# Substitution analysis of a nanobody against a glutaredoxin-like protein

The target was a glutaredoxin-like protein from *Oenococcus oeni*. The site comprised a largely helical surface and its adjoining loops.

Target sequence: MLIKVYTDQSIQSVATKKCLSNHHVDFKEIKAIGNKKVFDYLRKVKAKMLPYVETENDSWSGYRPDRLRKMIENKS

Starting binder, a 115-residue nanobody (VHH): QLQLVESGGGLVQAGGSMRLSCAASRNIDNLYVGWHRQAPGKQRELVAKIDGLTTDYADSVKGRFTISRDNTKNTVYLQMNSLKVEDTAVYYCAALDFLLERIYWGQGTQVTVSS

All structures and effects on binding were computed, not measured. Residues were numbered sequentially along each chain, rather than by an antibody scheme. Each mutant was made from the best design so far, and every substitution was in the binder.

## 1. p.Thr54Arg

With p.Thr54Arg, the binder was predicted to bind about as well as the starting design, which was retained. Thr54, in CDR2, had no persistent target contact, and the arginine could not be placed reliably, so there was no evidence of a new interaction.

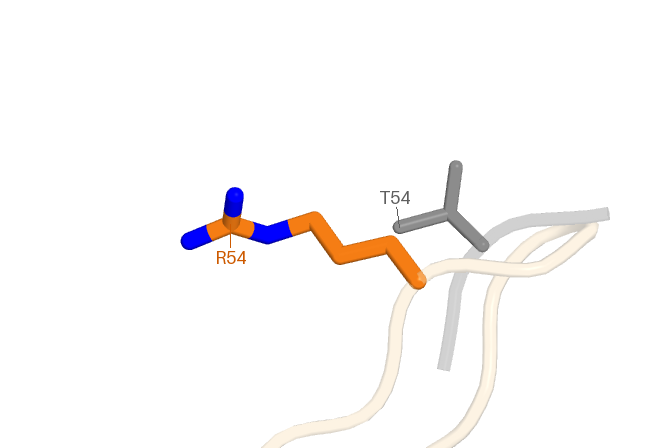
Close-up of p.Thr54Arg, with the old side chain gray and the new one orange; target residues, blue in close-ups, were too distant to be drawn here. In every panel, a dashed line is a polar contact in that particular model; some don't hold up in repeat predictions, and the text doesn't count them.

## 2. p.Phe98Ala

Judged against the starting design, the predicted hold of p.Phe98Ala was firmer, and it became the best design so far. In CDR3, Phe98 had rested against target Lys18, whereas Ala98 formed a backbone hydrogen bond to target Asn22. Binder Leu96 also gained contact with target Val14. Removing the ring may have let this version of the loop settle closer to the helix.

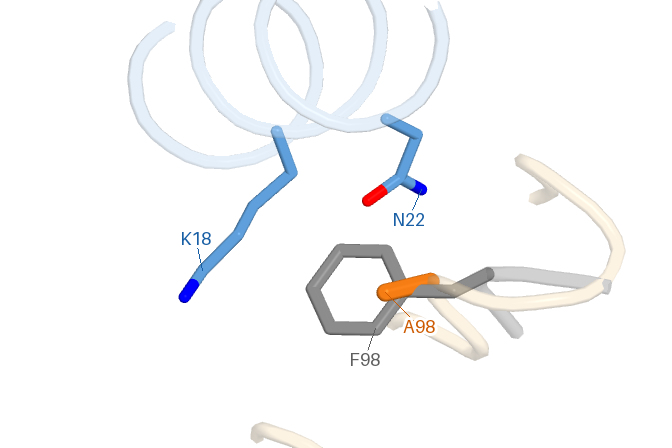
Close-up of p.Phe98Ala with target Lys18 and Asn22.

## 3. p.Ala95Val/p.Glu101Asp

The p.Ala95Val/p.Glu101Asp mutant was predicted to perform worse than the best design so far and was discarded. CDR3 position 95 only grazed target Ile11 with either side chain. Glu101, in the same loop, had engaged the target through packing against Cys19, a hydrogen bond to His23, a backbone hydrogen bond to Tyr63 and a salt bridge with Arg69. Aspartate kept only the Tyr63 and Arg69 interactions, and binder Trp105 lost contact with target Gln12. The shorter acid probably lacked reach, although its effect was not isolated.

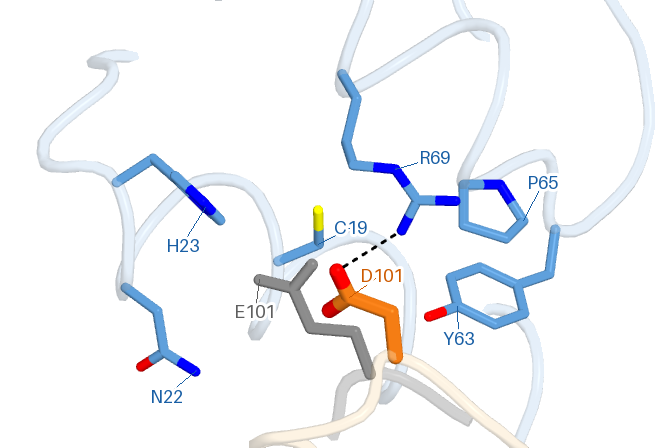
Close-up of p.Glu101Asp with target Cys19, His23, Tyr63 and Arg69.

## 4. p.Glu101Gln

The p.Glu101Gln mutant was expected to be a far looser binder than the best design so far and was not kept. Glutamine could not be positioned with confidence. Because it matches glutamate in length but is neutral, the result suggested that negative charge mattered near target His23 and Arg69.

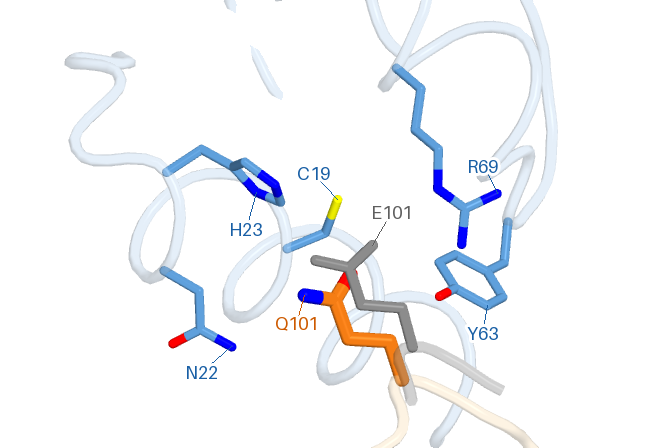
Close-up of p.Glu101Gln with target Cys19, His23, Tyr63 and Arg69.

## 5. p.Glu101Ser

The modelled complex with p.Glu101Ser was far less tight than that of the best design so far, and glutamate stayed. No dependable placement emerged for serine, which presumably had neither the length to span target Cys19 and His23 nor the charge to pair with target Arg69.

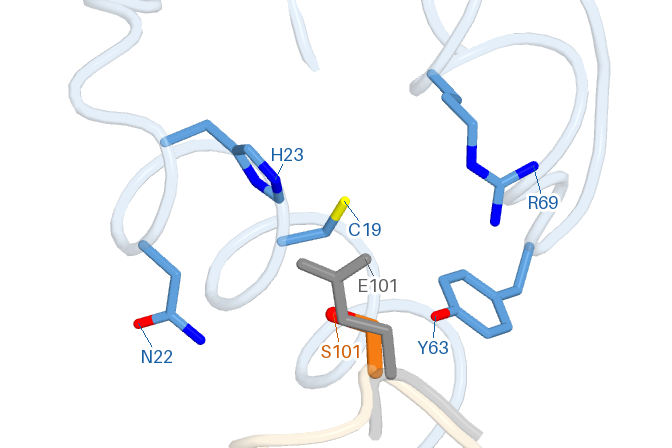
Close-up of p.Glu101Ser with target Cys19, His23, Tyr63 and Arg69.

## 6. p.Tyr32Gln/p.Asp56Asn

The pair p.Tyr32Gln/p.Asp56Asn was a large predicted loss for binding and was dropped. Tyr32, in CDR1, had lain against target Val14 and Lys18 and hydrogen-bonded to the latter, while Asp56, in CDR2, had hydrogen-bonded to target Gln9. The positions of both replacements were uncertain. Poorer hydrophobic cover of Val14, loss of the acidic group, or both could have been responsible.

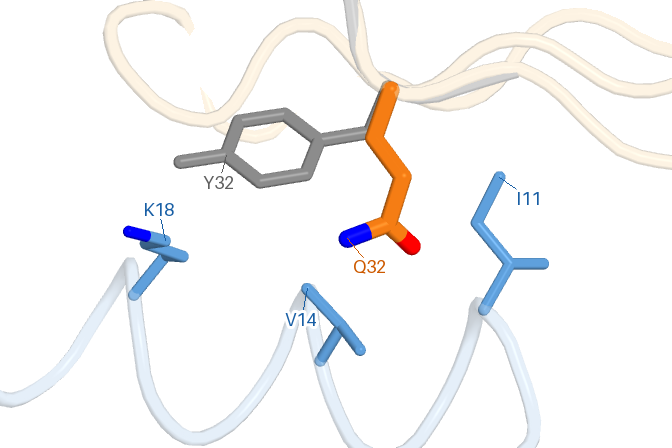
Close-up of p.Tyr32Gln, laid onto the earlier design's pose, with target Ile11, Val14 and Lys18.

## 7. p.Ala98Asp

With p.Ala98Asp, the binder was predicted to bind worse than the best design so far, so alanine was retained. In place of alanine's backbone bond to target Asn22, aspartate made its own hydrogen bond there and leaned on target Lys18, without forming a salt bridge. Binder Trp105 lost its packing against target Gln12, suggesting that the added local contact came at a cost elsewhere.

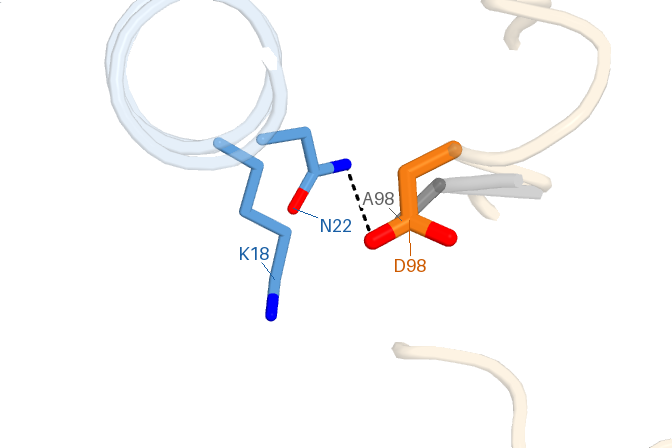
Close-up of p.Ala98Asp with target Lys18 and Asn22.

## 8. p.Leu96Phe

Compared with the best design so far, p.Leu96Phe had a far looser computed hold and was set aside. Leu96, in CDR3, had covered the hydrophobic patch of target Ile11, Val14 and Ala15. Phenylalanine had no reliable placement. As it is also hydrophobic, the difficulty probably lay in fitting a larger, flat ring among the neighbours present in this design.

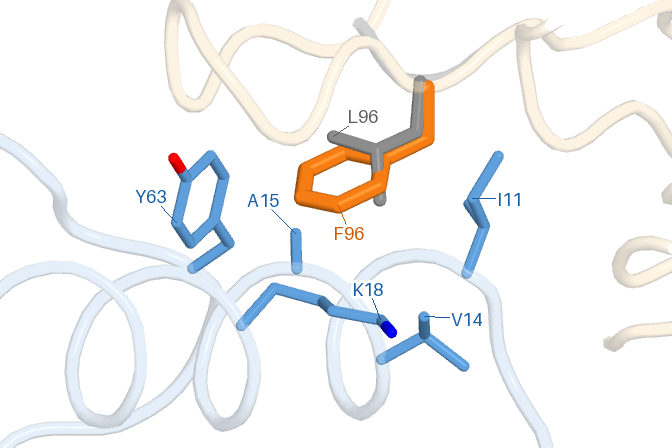
Close-up of p.Leu96Phe, laid onto the earlier design's pose, with target Ile11, Val14, Ala15, Lys18 and Tyr63.

## 9. p.Leu99Pro/p.Glu101Gln

The p.Leu99Pro/p.Glu101Gln mutant was predicted to perform far worse than the best design so far and was rejected. Leu99, in CDR3, had made no lasting target contact, and neither new residue could be located confidently. Proline may have constrained the loop, but neutralising Glu101 had already caused a large predicted loss by itself.

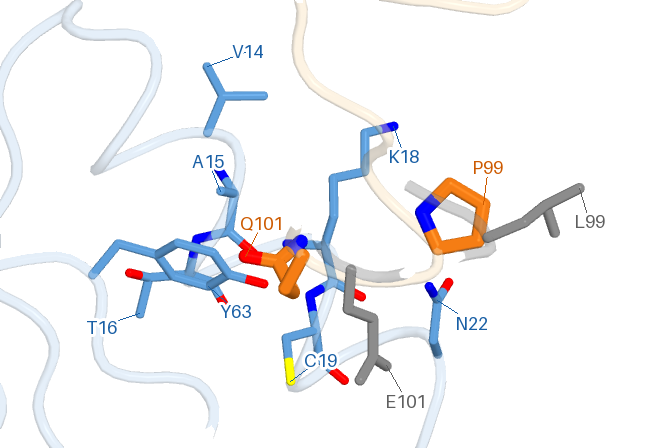
Close-up of p.Leu99Pro/p.Glu101Gln, laid onto the earlier design's pose, with target residues including Lys18, Cys19, Asn22 and Tyr63.

## 10. p.Leu31Phe/p.Tyr32Leu

The p.Leu31Phe/p.Tyr32Leu mutant was expected to be a far tighter binder and became the best design so far, still carrying Ala98. CDR1 position 31 had no consistent target contact before or after. Leu32 gave up tyrosine's interactions with target Lys18, kept target Val14 and reached target Ile11, an aliphatic pair well suited to leucine.

The wider interface also shifted. Binder His36 gained a hydrogen bond to target Gln12, binder Leu46 met target Ser10, and binder Tyr57 formed a backbone hydrogen bond to target Gln9, while binder Ala94 and Trp105 lost their packing against target Ile11. Leu32 plausibly allowed this reseating, but an indirect contribution from Phe31 could not be excluded.

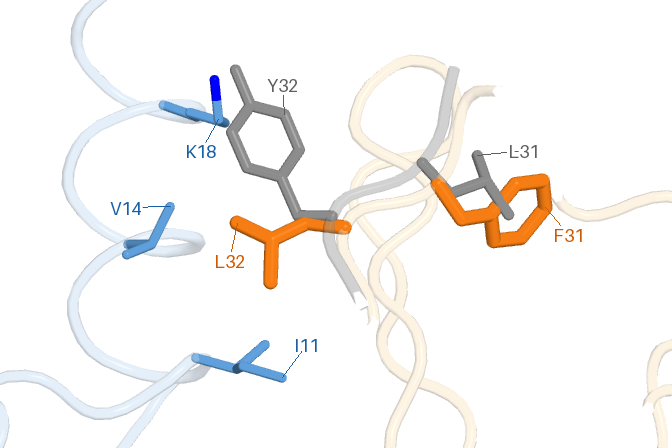
Close-up of p.Leu31Phe/p.Tyr32Leu with target Ile11, Val14 and Lys18.

## 11. p.Leu96Phe/p.Ala98Phe

The modelled complex with p.Leu96Phe/p.Ala98Phe was tighter, making this the best design so far. Leu96 had touched target Ile11 and Ala15, whereas Phe96 lay against target Ala15, Lys18 and Tyr63. The restored Phe98 exchanged the backbone bond to target Asn22 for packing against Lys18, whose long hydrocarbon stem can support aromatic rings.

Phenylalanine had earlier been disfavoured at each position separately. Replacing binder Tyr32 may have freed room around target Lys18, or the two rings may have depended on each other; the mutants did not distinguish these explanations.

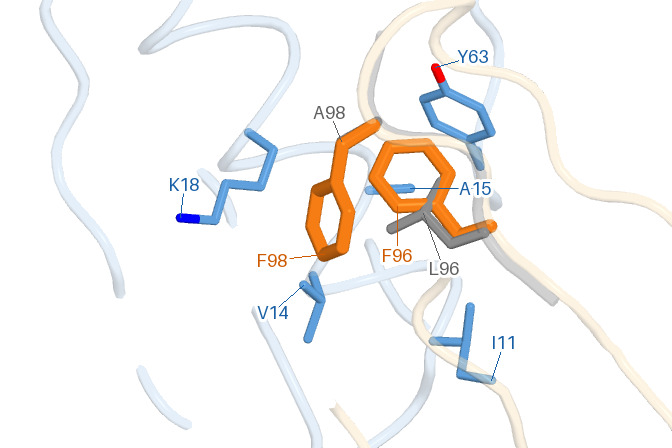
Close-up of p.Leu96Phe/p.Ala98Phe with target Ile11, Val14, Ala15, Lys18 and Tyr63.

## 12. p.Gly34Met/p.Phe96Ser

The pair p.Gly34Met/p.Phe96Ser was a large computed loss for binding and was not adopted. Neither replacement had a well-defined placement. Serine probably could not replace the ring's packing against target Ala15, Lys18 and Tyr63, while methionine may have crowded target Ile11, which Gly34 in CDR1 had only brushed.

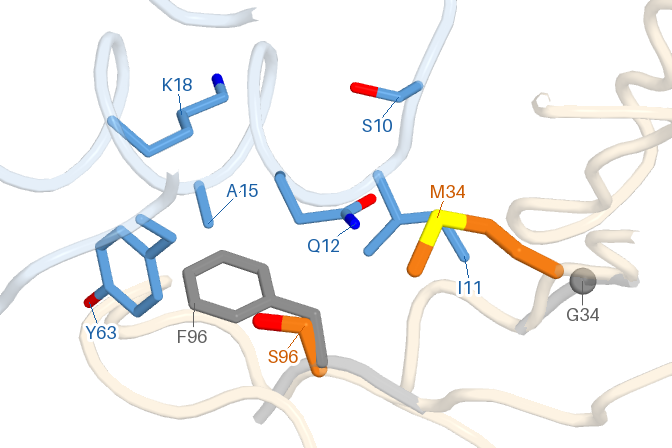
Close-up of p.Gly34Met/p.Phe96Ser, laid onto the earlier design's pose, with target residues including Ile11, Ala15, Lys18 and Tyr63.

## 13. p.Phe98Tyr

With p.Phe98Tyr, the binder was predicted to bind about as well as the best design so far, and Phe98 remained. Both rings rested against target Lys18, and the added hydroxyl found no partner on the target, consistent with the ring providing the useful contact.

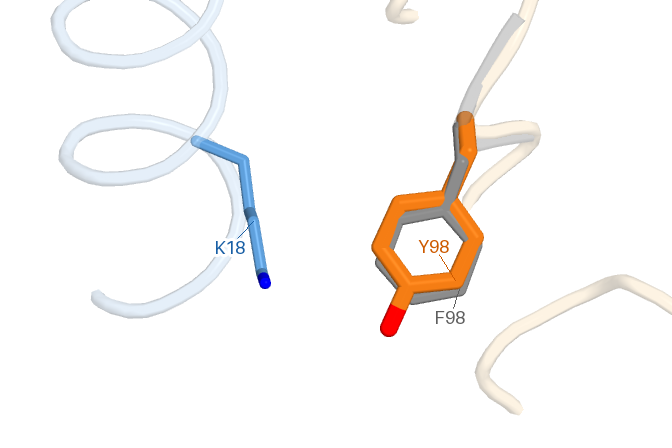
Close-up of p.Phe98Tyr with target Lys18.

## 14. p.Leu32Lys/p.Asp56Asn

Judged against the best design so far, p.Leu32Lys/p.Asp56Asn had a far looser predicted hold and was discarded. The new contacts could not be established. Lysine would have brought a charge to where leucine covered target Ile11 and Val14, and asparagine may have altered the hydrogen bond to target Gln9. Since p.Asp56Asn had also accompanied p.Tyr32Gln, the effects of the two positions remained entangled.

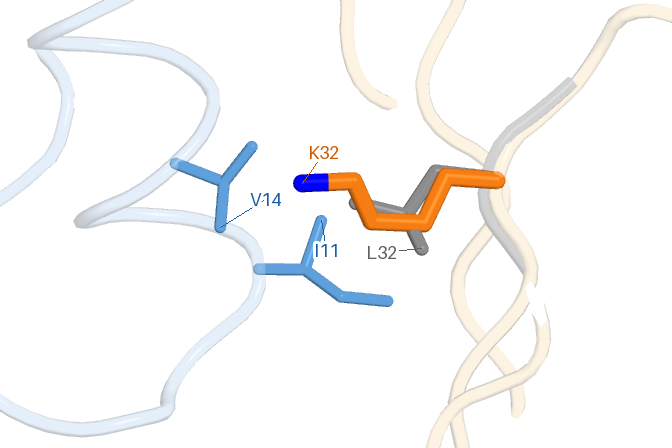
Close-up of p.Leu32Lys, laid onto the earlier design's pose, with target Ile11 and Val14.

## 15. p.Glu101Gln

In this later background, p.Glu101Gln was predicted to perform worse than the best design so far and was not kept. Glu101 by then hydrogen-bonded to target Asn22 and His23, without the salt bridge to target Arg69. Glutamine preserved the contacts with target Cys19 and Tyr63 but lost the bonds to Asn22 and His23, and binder Phe96 lost contact with Tyr63. The carboxylate thus appeared useful as a hydrogen-bond acceptor too, although the penalty was milder than before.

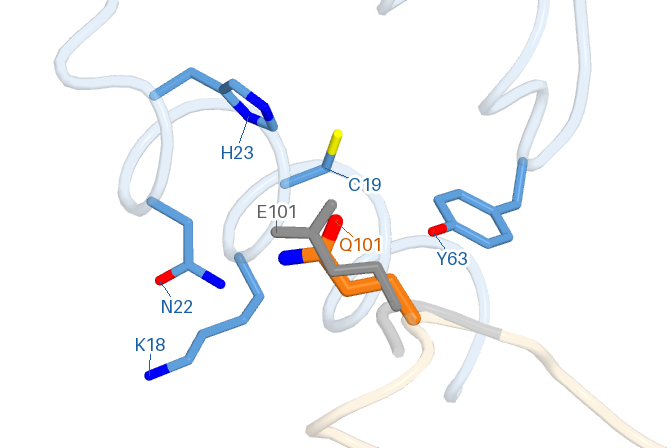
Close-up of p.Glu101Gln with target Cys19, Asn22, His23 and Tyr63.

## 16. p.Lys49Leu/p.Glu101Arg

The p.Lys49Leu/p.Glu101Arg mutant was expected to bind far more loosely than the best design so far and was rejected. Neither new residue was placed with confidence. Lys49, in CDR2, had contacted target Ile11 and hydrogen-bonded to the backbone of target Gln9, a bond that a leucine side chain cannot make. Arginine added bulk and reversed the charge beside target Asn22 and His23. Either change could have contributed.

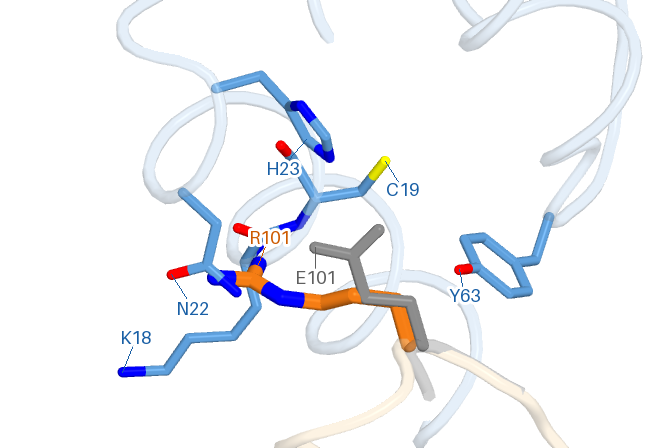
Close-up of p.Glu101Arg, laid onto the earlier design's pose, with target Cys19, Asn22, His23 and Tyr63.

## 17. p.Glu101Ile/p.Arg102Met

The modelled complex with p.Glu101Ile/p.Arg102Met was far less tight than that of the best design so far, which was retained. Ile101 contacted target Lys18, Cys19 and Asn22 and kept the backbone bond to target Tyr63, but lost glutamate's side-chain hydrogen bonds. Met102 lacked arginine's marginal contact with Tyr63. Binder His36, Lys49 and Tyr57 also lost interactions with target Gln12, Ile11 and Gln9, respectively. Nonpolar packing seemed a poor replacement for the polar network, though the substitutions were not separated.

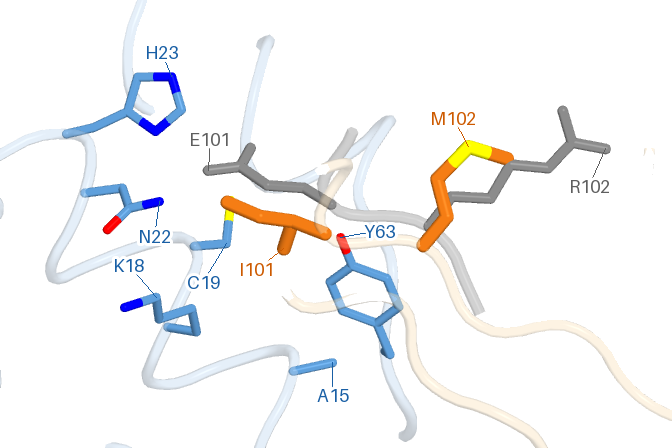
Close-up of p.Glu101Ile/p.Arg102Met with target Lys18, Cys19, Asn22, His23 and Tyr63.

## Final design and preferences of the target

The best design overall was mutant 11, which had a confidently modelled interface and was predicted to bind far better than the starting design. Because position 98 had reverted, its net substitutions were p.Leu31Phe/p.Tyr32Leu/p.Leu96Phe.

Final sequence: QLQLVESGGGLVQAGGSMRLSCAASRNIDNFLVGWHRQAPGKQRELVAKIDGLTTDYADSVKGRFTISRDNTKNTVYLQMNSLKVEDTAVYYCAAFDFLLERIYWGQGTQVTVSS

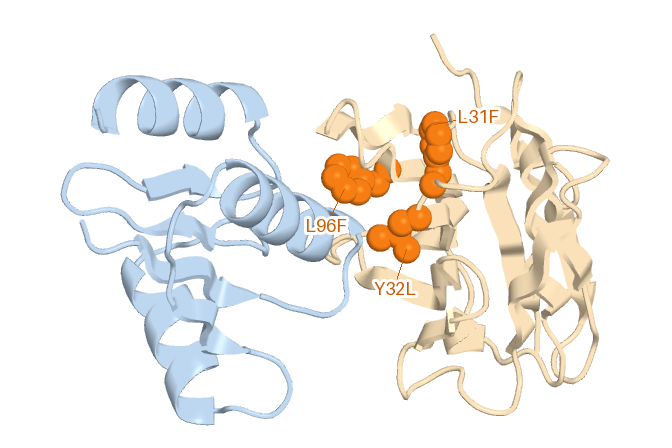
The whole final complex, with the target pale blue, the binder pale orange and the side chains that differ from the start as orange spheres.

The predictions favoured hydrophobic cover of the target's helical face, with binder Leu32 over Ile11 and Val14, and binder Phe96 against Ala15, Lys18 and the loop residue Tyr63. In that setting, either phenylalanine or tyrosine at binder position 98 suited target Lys18. Binder Ile103, never varied, added packing against target Ile11, Gln12, Ala15 and Tyr63.

Polar contacts flanked this core. The clearest preference was for glutamate at binder position 101, apparently for both its reach and its charge near target Asn22 and His23. On the other side, binder Lys49, Asp56 and Tyr57 hydrogen-bonded to target Gln9, and framework His36 to target Ile11 and Gln12, although none was tested alone.

The predictions argued against replacing binder Glu101 and, on the weaker evidence of paired substitutions, against polar residues at positions 32 and 96, bulk at 34, or removal of the charges at 49 and 56. Aromatic bulk depended on its neighbours: Phe96 was disfavoured in a binder carrying Tyr32 and Ala98, but favoured together with Phe31, Leu32 and Phe98.